# Mutating a nanobody against an Actinomycetes carrier domain

The target was a carrier domain-containing protein from Actinomycetes.

Target sequence: MPQHDTRPEPDHQRVEDTVLDLLAEILYVERDTVRSDTEFTAQGLDSILAVEYLAQVHEALGVKVTLEELHDLGTPGALAARVRQAPAGTGAGHGPHREGREGAV

Starting nanobody: EVQLVESGGGLVQPGGSLRLSCAASGGTVSTFMVGWFRQAPGKEREFVAAIRPGFGLTAYADSVKGRFTISADNSKNTAYLQMNSLKPEDTAVYYCAKSVKGRFPDWGQGTLVTVSS

Predicted complex (target, then binder):
Amino acid sequence: MPQHDTRPEPDHQRVEDTVLDLLAEILYVERDTVRSDTEFTAQGLDSILAVEYLAQVHEALGVKVTLEELHDLGTPGALAARVRQAPAGTGAGHGPHREGREGAV
Amino acid sequence: EVQLVESGGGLVQPGGSLRLSCAASGGTVSTFMVGWFRQAPGKEREFVAAIRPGFGLTAYADSVKGRFTISADNSKNTAYLQMNSLKPEDTAVYYCAKSVKGRFPDWGQGTLVTVSS
């Protein structure tokens, strides 16, 4: 029998699952070893891997997150919350080197 | 296969500037991460800066933040490393490399930067 789940945000779980799936992929580890409440750096995400990881997050979830933001967020759970707060497709729009997105598509 | 060729190295005085180029062929620079690395004599190769041009994501080593700027020009299929306020410790051979899943398996000849009075 189907349960009426009182959890209000199926998209919240989907975002967090995606954030963790991508982390496991970039770290080359099994999915069940990554944790939403442990810092990225403690799980082995260095700054080089983080660039690729954040590109994949943008590709999958439509939100641009900078390395400085990632460092401040600290954990995959915090990143998932940050992703849910941003409208899809916005590049966080800071700084003058936004390329080609203004007035296009 | 994507080929990356570094250029723009040379001799420069402390406090000076150089711009290095990383020209891509056989592929499109906006579709992969480009990393700059450097190796000084007797030292291990170290990370300098990276860019994912299609996403505008950049990373810098702490030792170069505020002095170096990585960029890309998609119309020229080239990534650049603008190096300002150069110091003698920036003397090294500089390499650009394409990321493969966050790793850099292939290296070119590099371009020598010498910072000396």
């Amino acid at each position: 029998m189907p349960q009426h789940d009182t959890r209000p945000e199926p998209d919240h779980q989907r975002v967090e699952d995606t954030v963790l799936d991508l982390l496991a992929e970039i770290l080359y580890v099994e999915r069940d070893t990554v944790r939403s409440d442990t810092e990225f750096t403690a799980q082995g995400l260095d700054s080089i891997l983080a660039v690729e990881y954040l590109a994949q997050v943008h590709e999958a979830l439509g939100v641009k997150v900078t390395l400085e933001e990632l460092h401040d967020l600290g954990t995959p759970g915090a990143l998932a919350a940050r992703v849910r707060q941003a409208p899809a497709g916005t590049g966080a729009g800071h700084g003058p080197h936004r390329e080609g997105r203004e007035g296009a598509v | 296969e994507v080929q990356l060729v570094e250029s723009g190295g040379g001799l420069v005085q402390p406090g000076g500037s150089l711009r290095l180029s990383c020209a891509a062929s056989g592929g499109t620079v906006s579709t992969f991460m480009v990393g700059w690395f450097r190796q000084a004599p007797g030292k291990e190769r170290e990370f300098v800066a990276a860019i994912r041009p299609g996403f505008g994501l950049t990373a810098y080593a702490d030792s170069v933040k505020g002095r170096f700027t990585i960029s890309a020009d998609n119309s020229k299929n080239t990534a650049y490393l603008q190096m300002n306020s150069l110091k003698p410790e920036d003397t090294a051979v500089y390499y650009c490399a394409k990321s493969v899943k966050g790793r850099f398996p292939d290296w070119g000849q590099g371009t020598l930067v010498t910072v000396s009075s």

All structures here were modeled, so read every effect on binding as a prediction rather than a measurement.

## CDR2 and the target's Ala55 to Lys64 stretch

Round 1 made two nanobody mutations, Thr58Asn in CDR2 and Gly102Ala in CDR3. Thr58 had grazed target Leu67, and Gly102 target Ile48, Leu49 and Glu52. The variant scored below the starting design, which remained the incumbent. It could not be placed reliably, so the contacts offered no explanation.

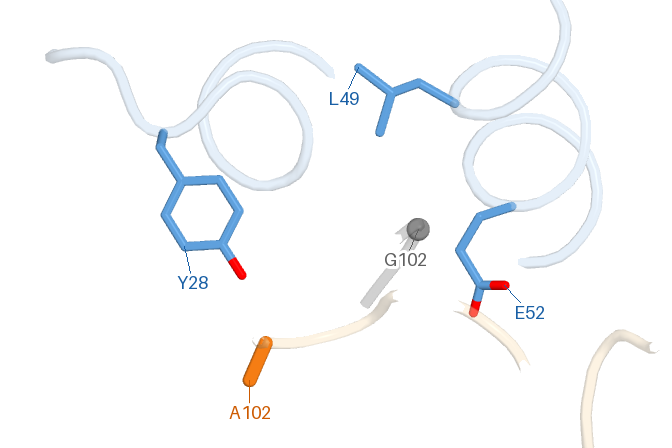
Gly102Ala laid onto the earlier pose, with the old residue gray, the new one orange, and target Tyr28, Leu49 and Glu52 blue. In every panel, a dashed line is a polar contact in that particular model; a bond that most other predictions lack is treated as absent in the text.

Round 2 paired Phe55Tyr with Gly56Asp. Phe55 had rested against target Ala55, His58 and Glu59, while Gly56 had no steady partner. The pair came out ahead in the prediction and became the incumbent. Tyr55 kept the ring's packing and added a hydrogen bond to target Glu59, and Asp56 formed a salt bridge with target Lys64. Either polar contact may have outweighed the loss of framework Phe37's contact with target Ile48.

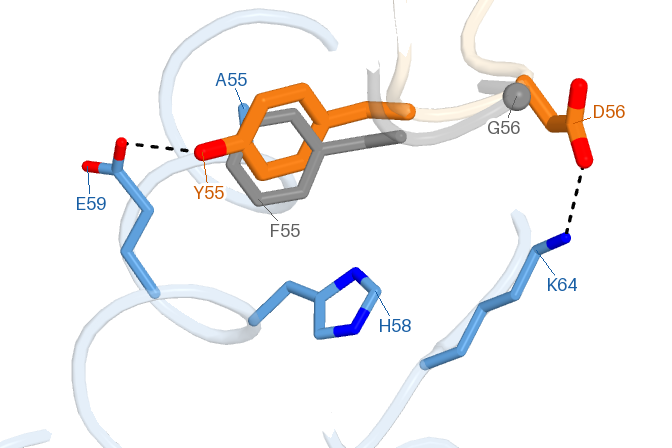
Phe55Tyr and Gly56Asp with target Ala55, His58, Glu59 and Lys64.

Round 3 tried Asp56Trp and Lys101Phe, replacing the partner of target Lys64 and a lysine that skimmed target Glu25, Ile26 and Leu49. The result was inferior by the score. Phe101 settled against target Glu25 and Ile26, but Trp56 found no lasting contact and Tyr55 stopped packing against target Glu59. The new packing probably did not repay these CDR2 losses.

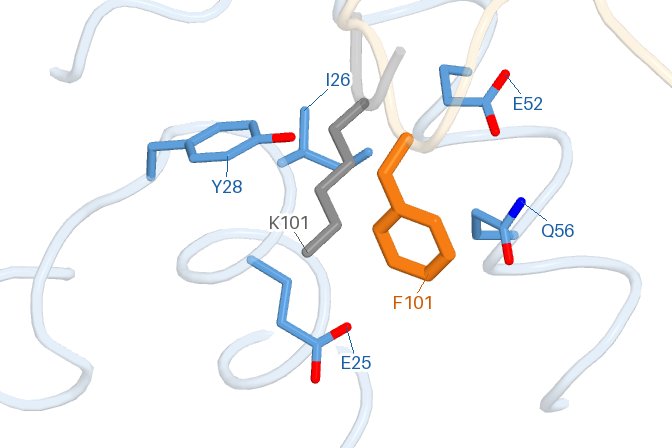
Lys101Phe with target Glu25, Ile26 and Tyr28.

Round 4 introduced Met33Val in CDR1 and Ala59Tyr in CDR2. Met33 had lain against target Ile48 and Val51, and Ala59 against target Ser47. By the model, this variant was far less likely to bind, and its placement was uncertain. Valine may have been too short to reach the hydrophobic patch, or tyrosine too bulky for alanine's place.

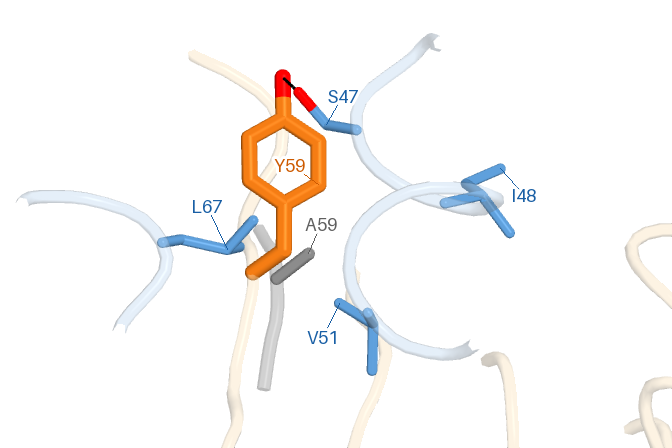
Ala59Tyr with target Ser47, Ile48, Val51 and Leu67.

Round 5 combined Arg52Lys and Tyr55Arg. Arg52 had only brushed target Val51, Glu52, Ala55 and Glu59, whereas Tyr55 had supplied packing and the hydrogen bond to target Glu59. The combination scored far below the incumbent. No dependable pose emerged, leaving the loss of the ring a plausible but unproven cause.

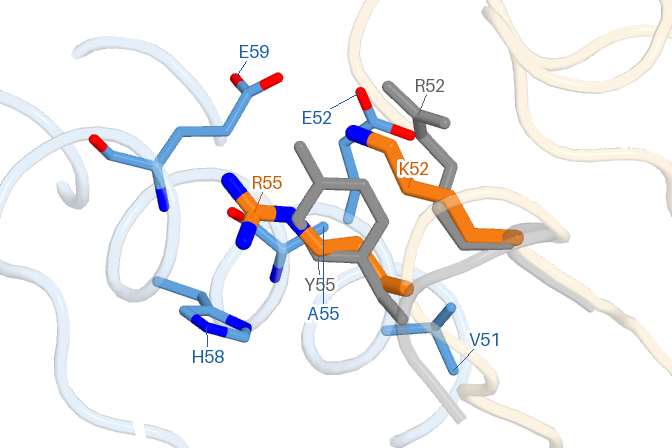
Tyr55Arg and Arg52Lys laid onto the earlier pose, with target Val51, Glu52, Ala55, His58 and Glu59.

In round 6, Asp56Glu lengthened the acid paired with target Lys64, and Ser99Glu replaced a serine lightly touching target Glu52. This design was expected to be a weaker binder. Glu56 lost the salt bridge despite keeping the charge, which suggested that reach mattered. Glu99 pressed against target Glu52, where the like charges probably repelled.

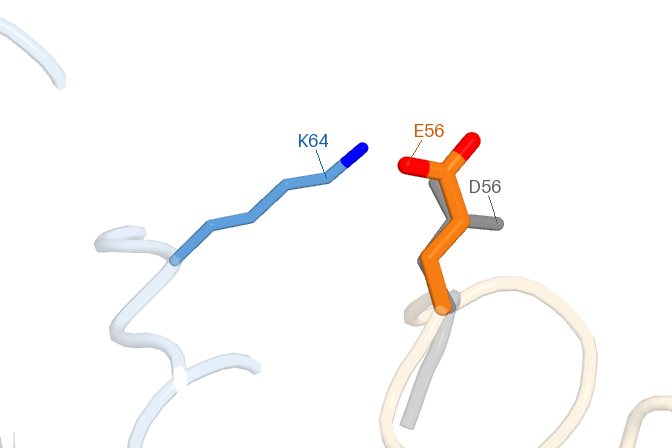
Asp56Glu with target Lys64.

## CDR3 near target Glu25 and Tyr28, and CDR2 on the helix

Round 7 put Tyr55Arg together with Lys101Arg. Tyr55 had covered target Ala55, His58 and Glu59, and Lys101 had made glancing contact with target Glu25, Ile26 and Leu49. The variant came out behind in the prediction. Arg101 donated a hydrogen bond to the backbone of target Glu25. Arg55 kept tyrosine's neighbors but not its hydrogen bond to target Glu59, so an opposite charge alone seemed a poor substitute.

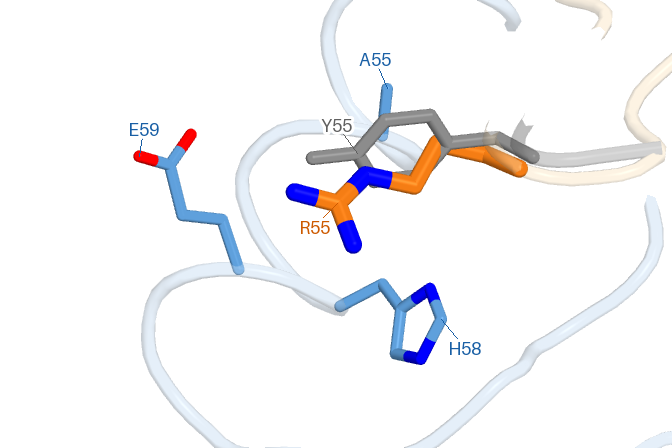
Tyr55Arg with target Ala55, His58 and Glu59.

Round 8 changed the same loosely held lysine, pairing Lys101Arg with Thr58Ala. Thr58 had grazed target Val51 and Leu67. This version scored above the incumbent and replaced it. Ala58 kept the same faint contacts, Arg101 lay against target Tyr28, and nanobody Arg103 gained a hydrogen bond to the backbone of target Ile26, although Met33 lost its packing with target Ile48. A better-seated CDR3 may explain the gain, but neither mutation was tested alone. The result also pointed to Tyr55Arg as the likelier liability in round 7.

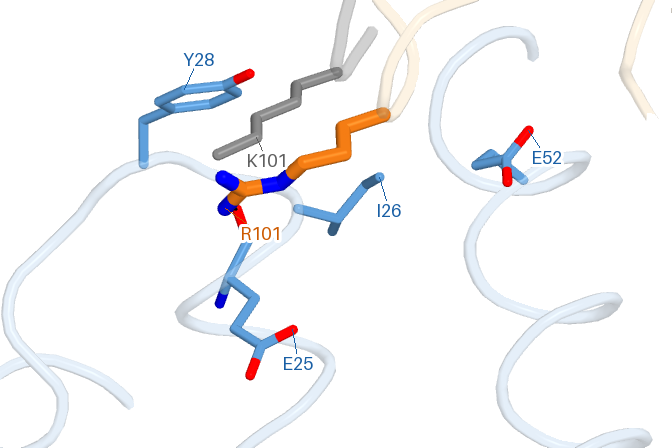
Lys101Arg with target Glu25, Ile26, Tyr28 and Glu52.

Round 9 made a single mutation, Arg52Tyr, where the arginine had by then been resting on target Ala55. The mutant was superior by the score and was carried forward. Tyr52 covered both target Val51 and Ala55, and nanobody Ser99 gained a hydrogen bond to target Glu52. An aromatic ring presumably suited these small nonpolar side chains better than a flexible, charged arginine did.

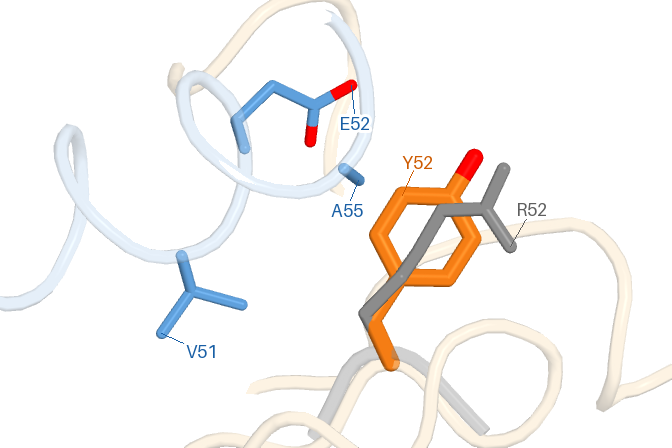
Arg52Tyr with target Val51, Glu52 and Ala55.

Round 10 brought Tyr55Asn and Arg101Pro. In the incumbent, Tyr55 had contacted target Ala55 and His58 and hydrogen-bonded to Glu59, while Arg101 had formed a salt bridge with target Glu25. The variant was expected to be a much weaker binder, and the model could not settle on a pose. Asparagine lacks the ring's reach, and proline removes the charge and constrains the loop, so either could have been responsible.

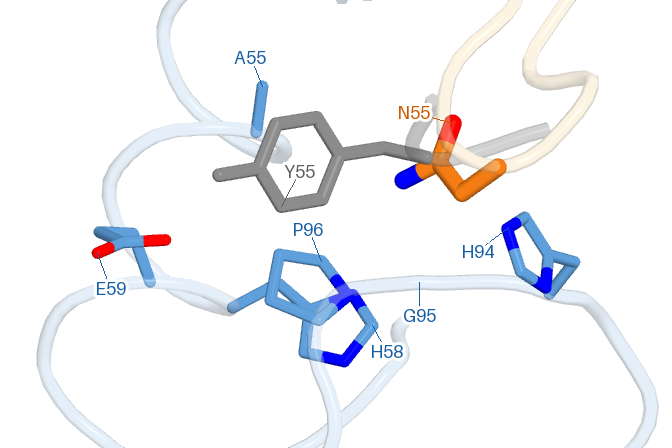
Tyr55Asn laid onto the earlier pose, with target Ala55, His58 and Glu59.

Round 11 tested Leu57Ile and Arg103Glu. Leu57 had nestled among target Val51, Leu54 and Ala55, and Arg103 had engaged target Tyr28 and the Ile26 backbone. The pair came out far behind in the prediction. Ile57 no longer reached target Ala55, and Glu103 had no steady contact. Isoleucine's different branching may have fitted less well, and the charge reversal may have been unwelcome on an acidic target.

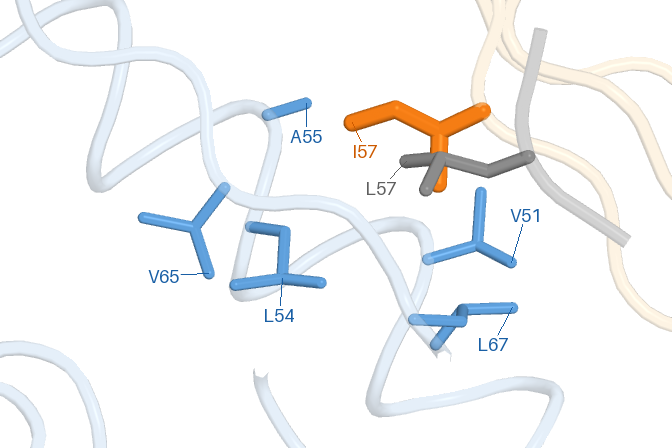
Leu57Ile with target Val51, Leu54 and Ala55.

## The target helix from Ile48 to Glu59

Round 12 joined Gly54Arg to Ser99Tyr. Gly54 had made no stable contact, and Ser99 had hydrogen-bonded to target Glu52. By the model, the variant was more likely to bind, and it became the incumbent. In a shifted pose, Tyr99 retained that hydrogen bond and added packing against target Ile48 and Glu52. Nanobody Met33 also reached target Glu52, while Arg103 came off target Tyr28. Arg54 found no regular partner, so tyrosine was the likelier contributor, though it was not isolated.

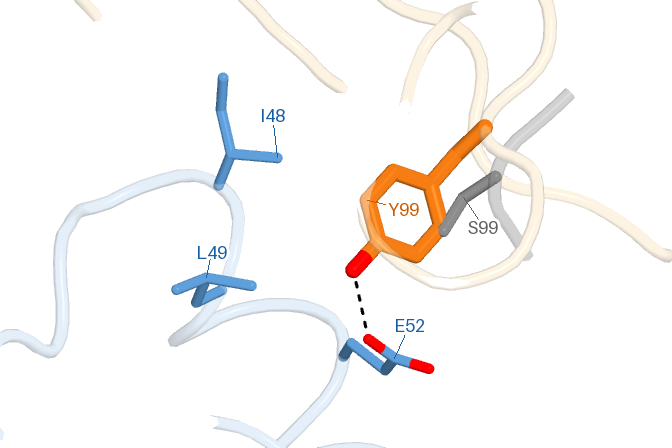
Ser99Tyr with target Ile48, Leu49 and Glu52.

Round 13 moved the aromatic ring along CDR2 with Tyr55Leu and Leu57Phe. Tyr55 had held target Ala55, His58 and Glu59, and Leu57 target Val51, Leu54 and Ala55. The design scored far below the incumbent and had no trustworthy pose. Hydrophobicity alone was apparently not enough: leucine's side chain cannot hydrogen-bond, and phenylalanine may have crowded the helix.

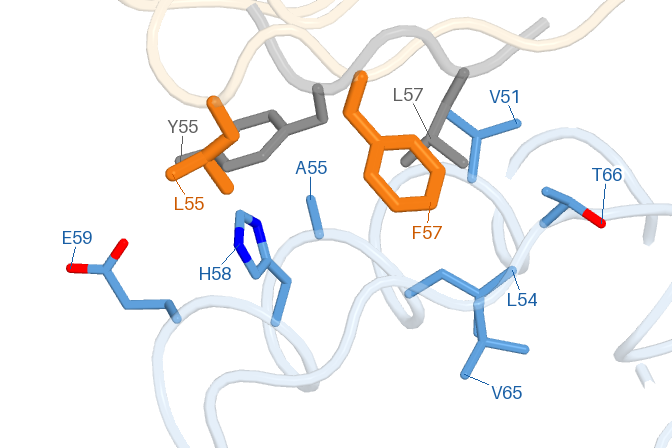
Leu57Phe and Tyr55Leu with target Val51, Leu54, Ala55, His58 and Glu59.

Round 14 made Tyr99Asn and Arg101Tyr. Tyr99 had spanned target Ile48 and Glu52, while Arg101 by then only brushed target Tyr28. The outcome was greatly inferior by the score. Asn99 hardly reached either of tyrosine's partners, and Tyr101 made no consistent contact. Position 99 had more to lose and probably accounted for more of the drop.

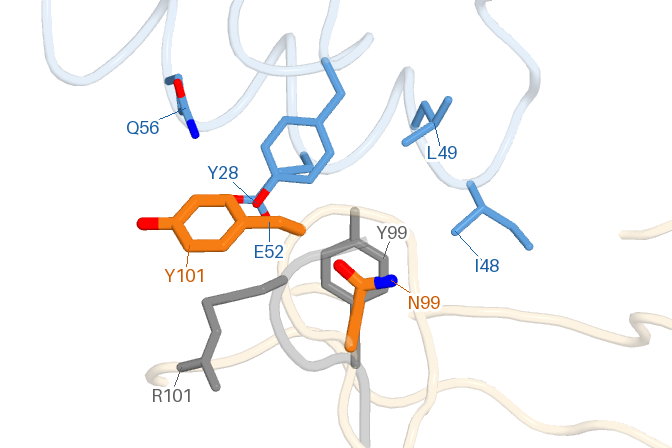
Tyr99Asn and Arg101Tyr with target Tyr28, Ile48 and Glu52.

In round 15, Tyr52Leu replaced the ring over target Val51 and Ala55, and Tyr99Met the ring over target Ile48 and Glu52. The model rated this variant much less likely to bind. It gave no reliable pose, but aliphatic side chains may have failed to replace the flat ring surfaces and Tyr99's hydrogen bond.

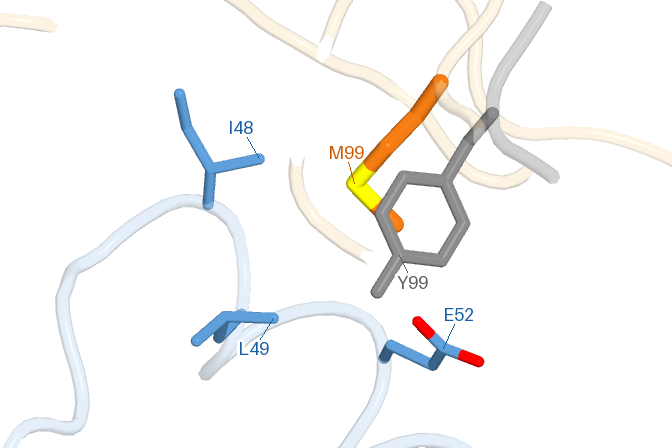
Tyr99Met with target Ile48, Leu49 and Glu52.

Round 16 coupled Tyr99Met with Phe104Ile. Both rings had leaned on target Ile48, with Tyr99 also bonded to target Glu52. The variant came out far behind in the prediction. The pose shifted, Met99 kept only target Ile48, and Ile104 lost steady contact. Nanobody Met33 regained target Ile48, and Arg101 gained a salt bridge to target Glu25 and a hydrogen bond from its own backbone to target Glu52. These additions apparently could not make up for the two rings.

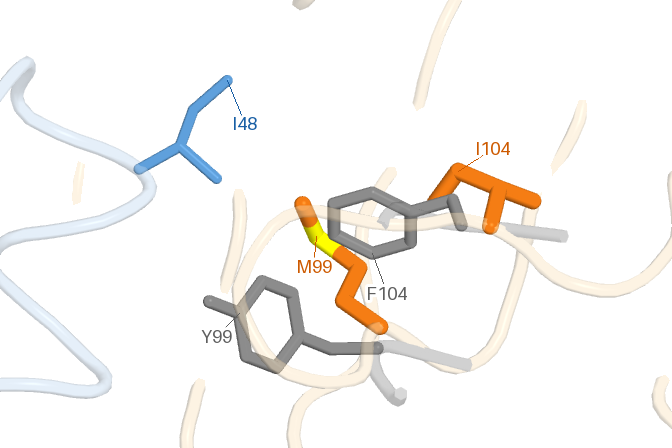
Tyr99Met and Phe104Ile with target Ile48, the old binder laid onto the new pose.

Round 17 tried Tyr55Met and Ala59Glu. Tyr55 had sat against target Ala55, His58 and Glu59, and Ala59 against target Ser47. A much weaker binder was expected. The nanobody adopted a different pose, with Met55 against target His58 and Lys64, and its new Glu59 against target Thr66 and Leu67, hydrogen-bonding to the latter's backbone. Losing the tyrosine or enlarging the alanine may have unseated the earlier arrangement.

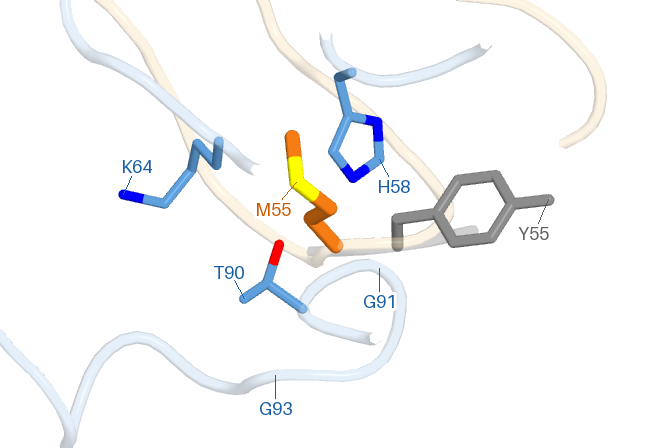
Tyr55Met with target His58 and Lys64, the old binder laid onto the new pose.

## The interface as a whole

The best design came from round 12 and carried Arg52Tyr, Gly54Arg, Phe55Tyr, Gly56Asp, Thr58Ala, Ser99Tyr and Lys101Arg. It scored far above the starting nanobody, and its interface was modeled with confidence.

Final sequence: EVQLVESGGGLVQPGGSLRLSCAASGGTVSTFMVGWFRQAPGKEREFVAAIYPRYDLAAYADSVKGRFTISADNSKNTAYLQMNSLKPEDTAVYYCAKYVRGRFPDWGQGTLVTVSS

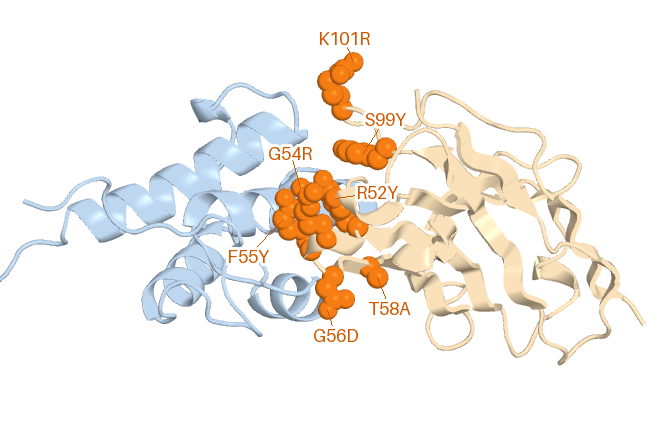
The final complex, with the target pale blue, the nanobody pale orange, and side chains that differ from the start as orange spheres.

The predictions favored covering the target from Ser47 to Glu59 with aromatic and nonpolar side chains, and meeting its glutamates with tyrosines. Nanobody Tyr55 and Tyr99 each combined packing with a hydrogen bond, to target Glu59 and Glu52 respectively. Tyr52, the only mutation tested alone, covered target Val51 and Ala55 alongside nanobody Leu57. Nanobody Phe47 and Phe104 lay against target Ile48, Met33 against target Val51 and Glu52, and the small Ala59 against target Ser47. Asp56 and Arg101 arrived in favored pairs but were not among the final design's main contacts.

The predictions argued against replacing the nanobody's interface tyrosines or Phe104, reshaping Leu57, shortening Met33, enlarging Ala59, or putting glutamate at position 99 or 103. Each of those warnings came from paired mutations, and the best supported were those against losing Tyr55 or Tyr99, since every variant that gave up either one scored below its incumbent.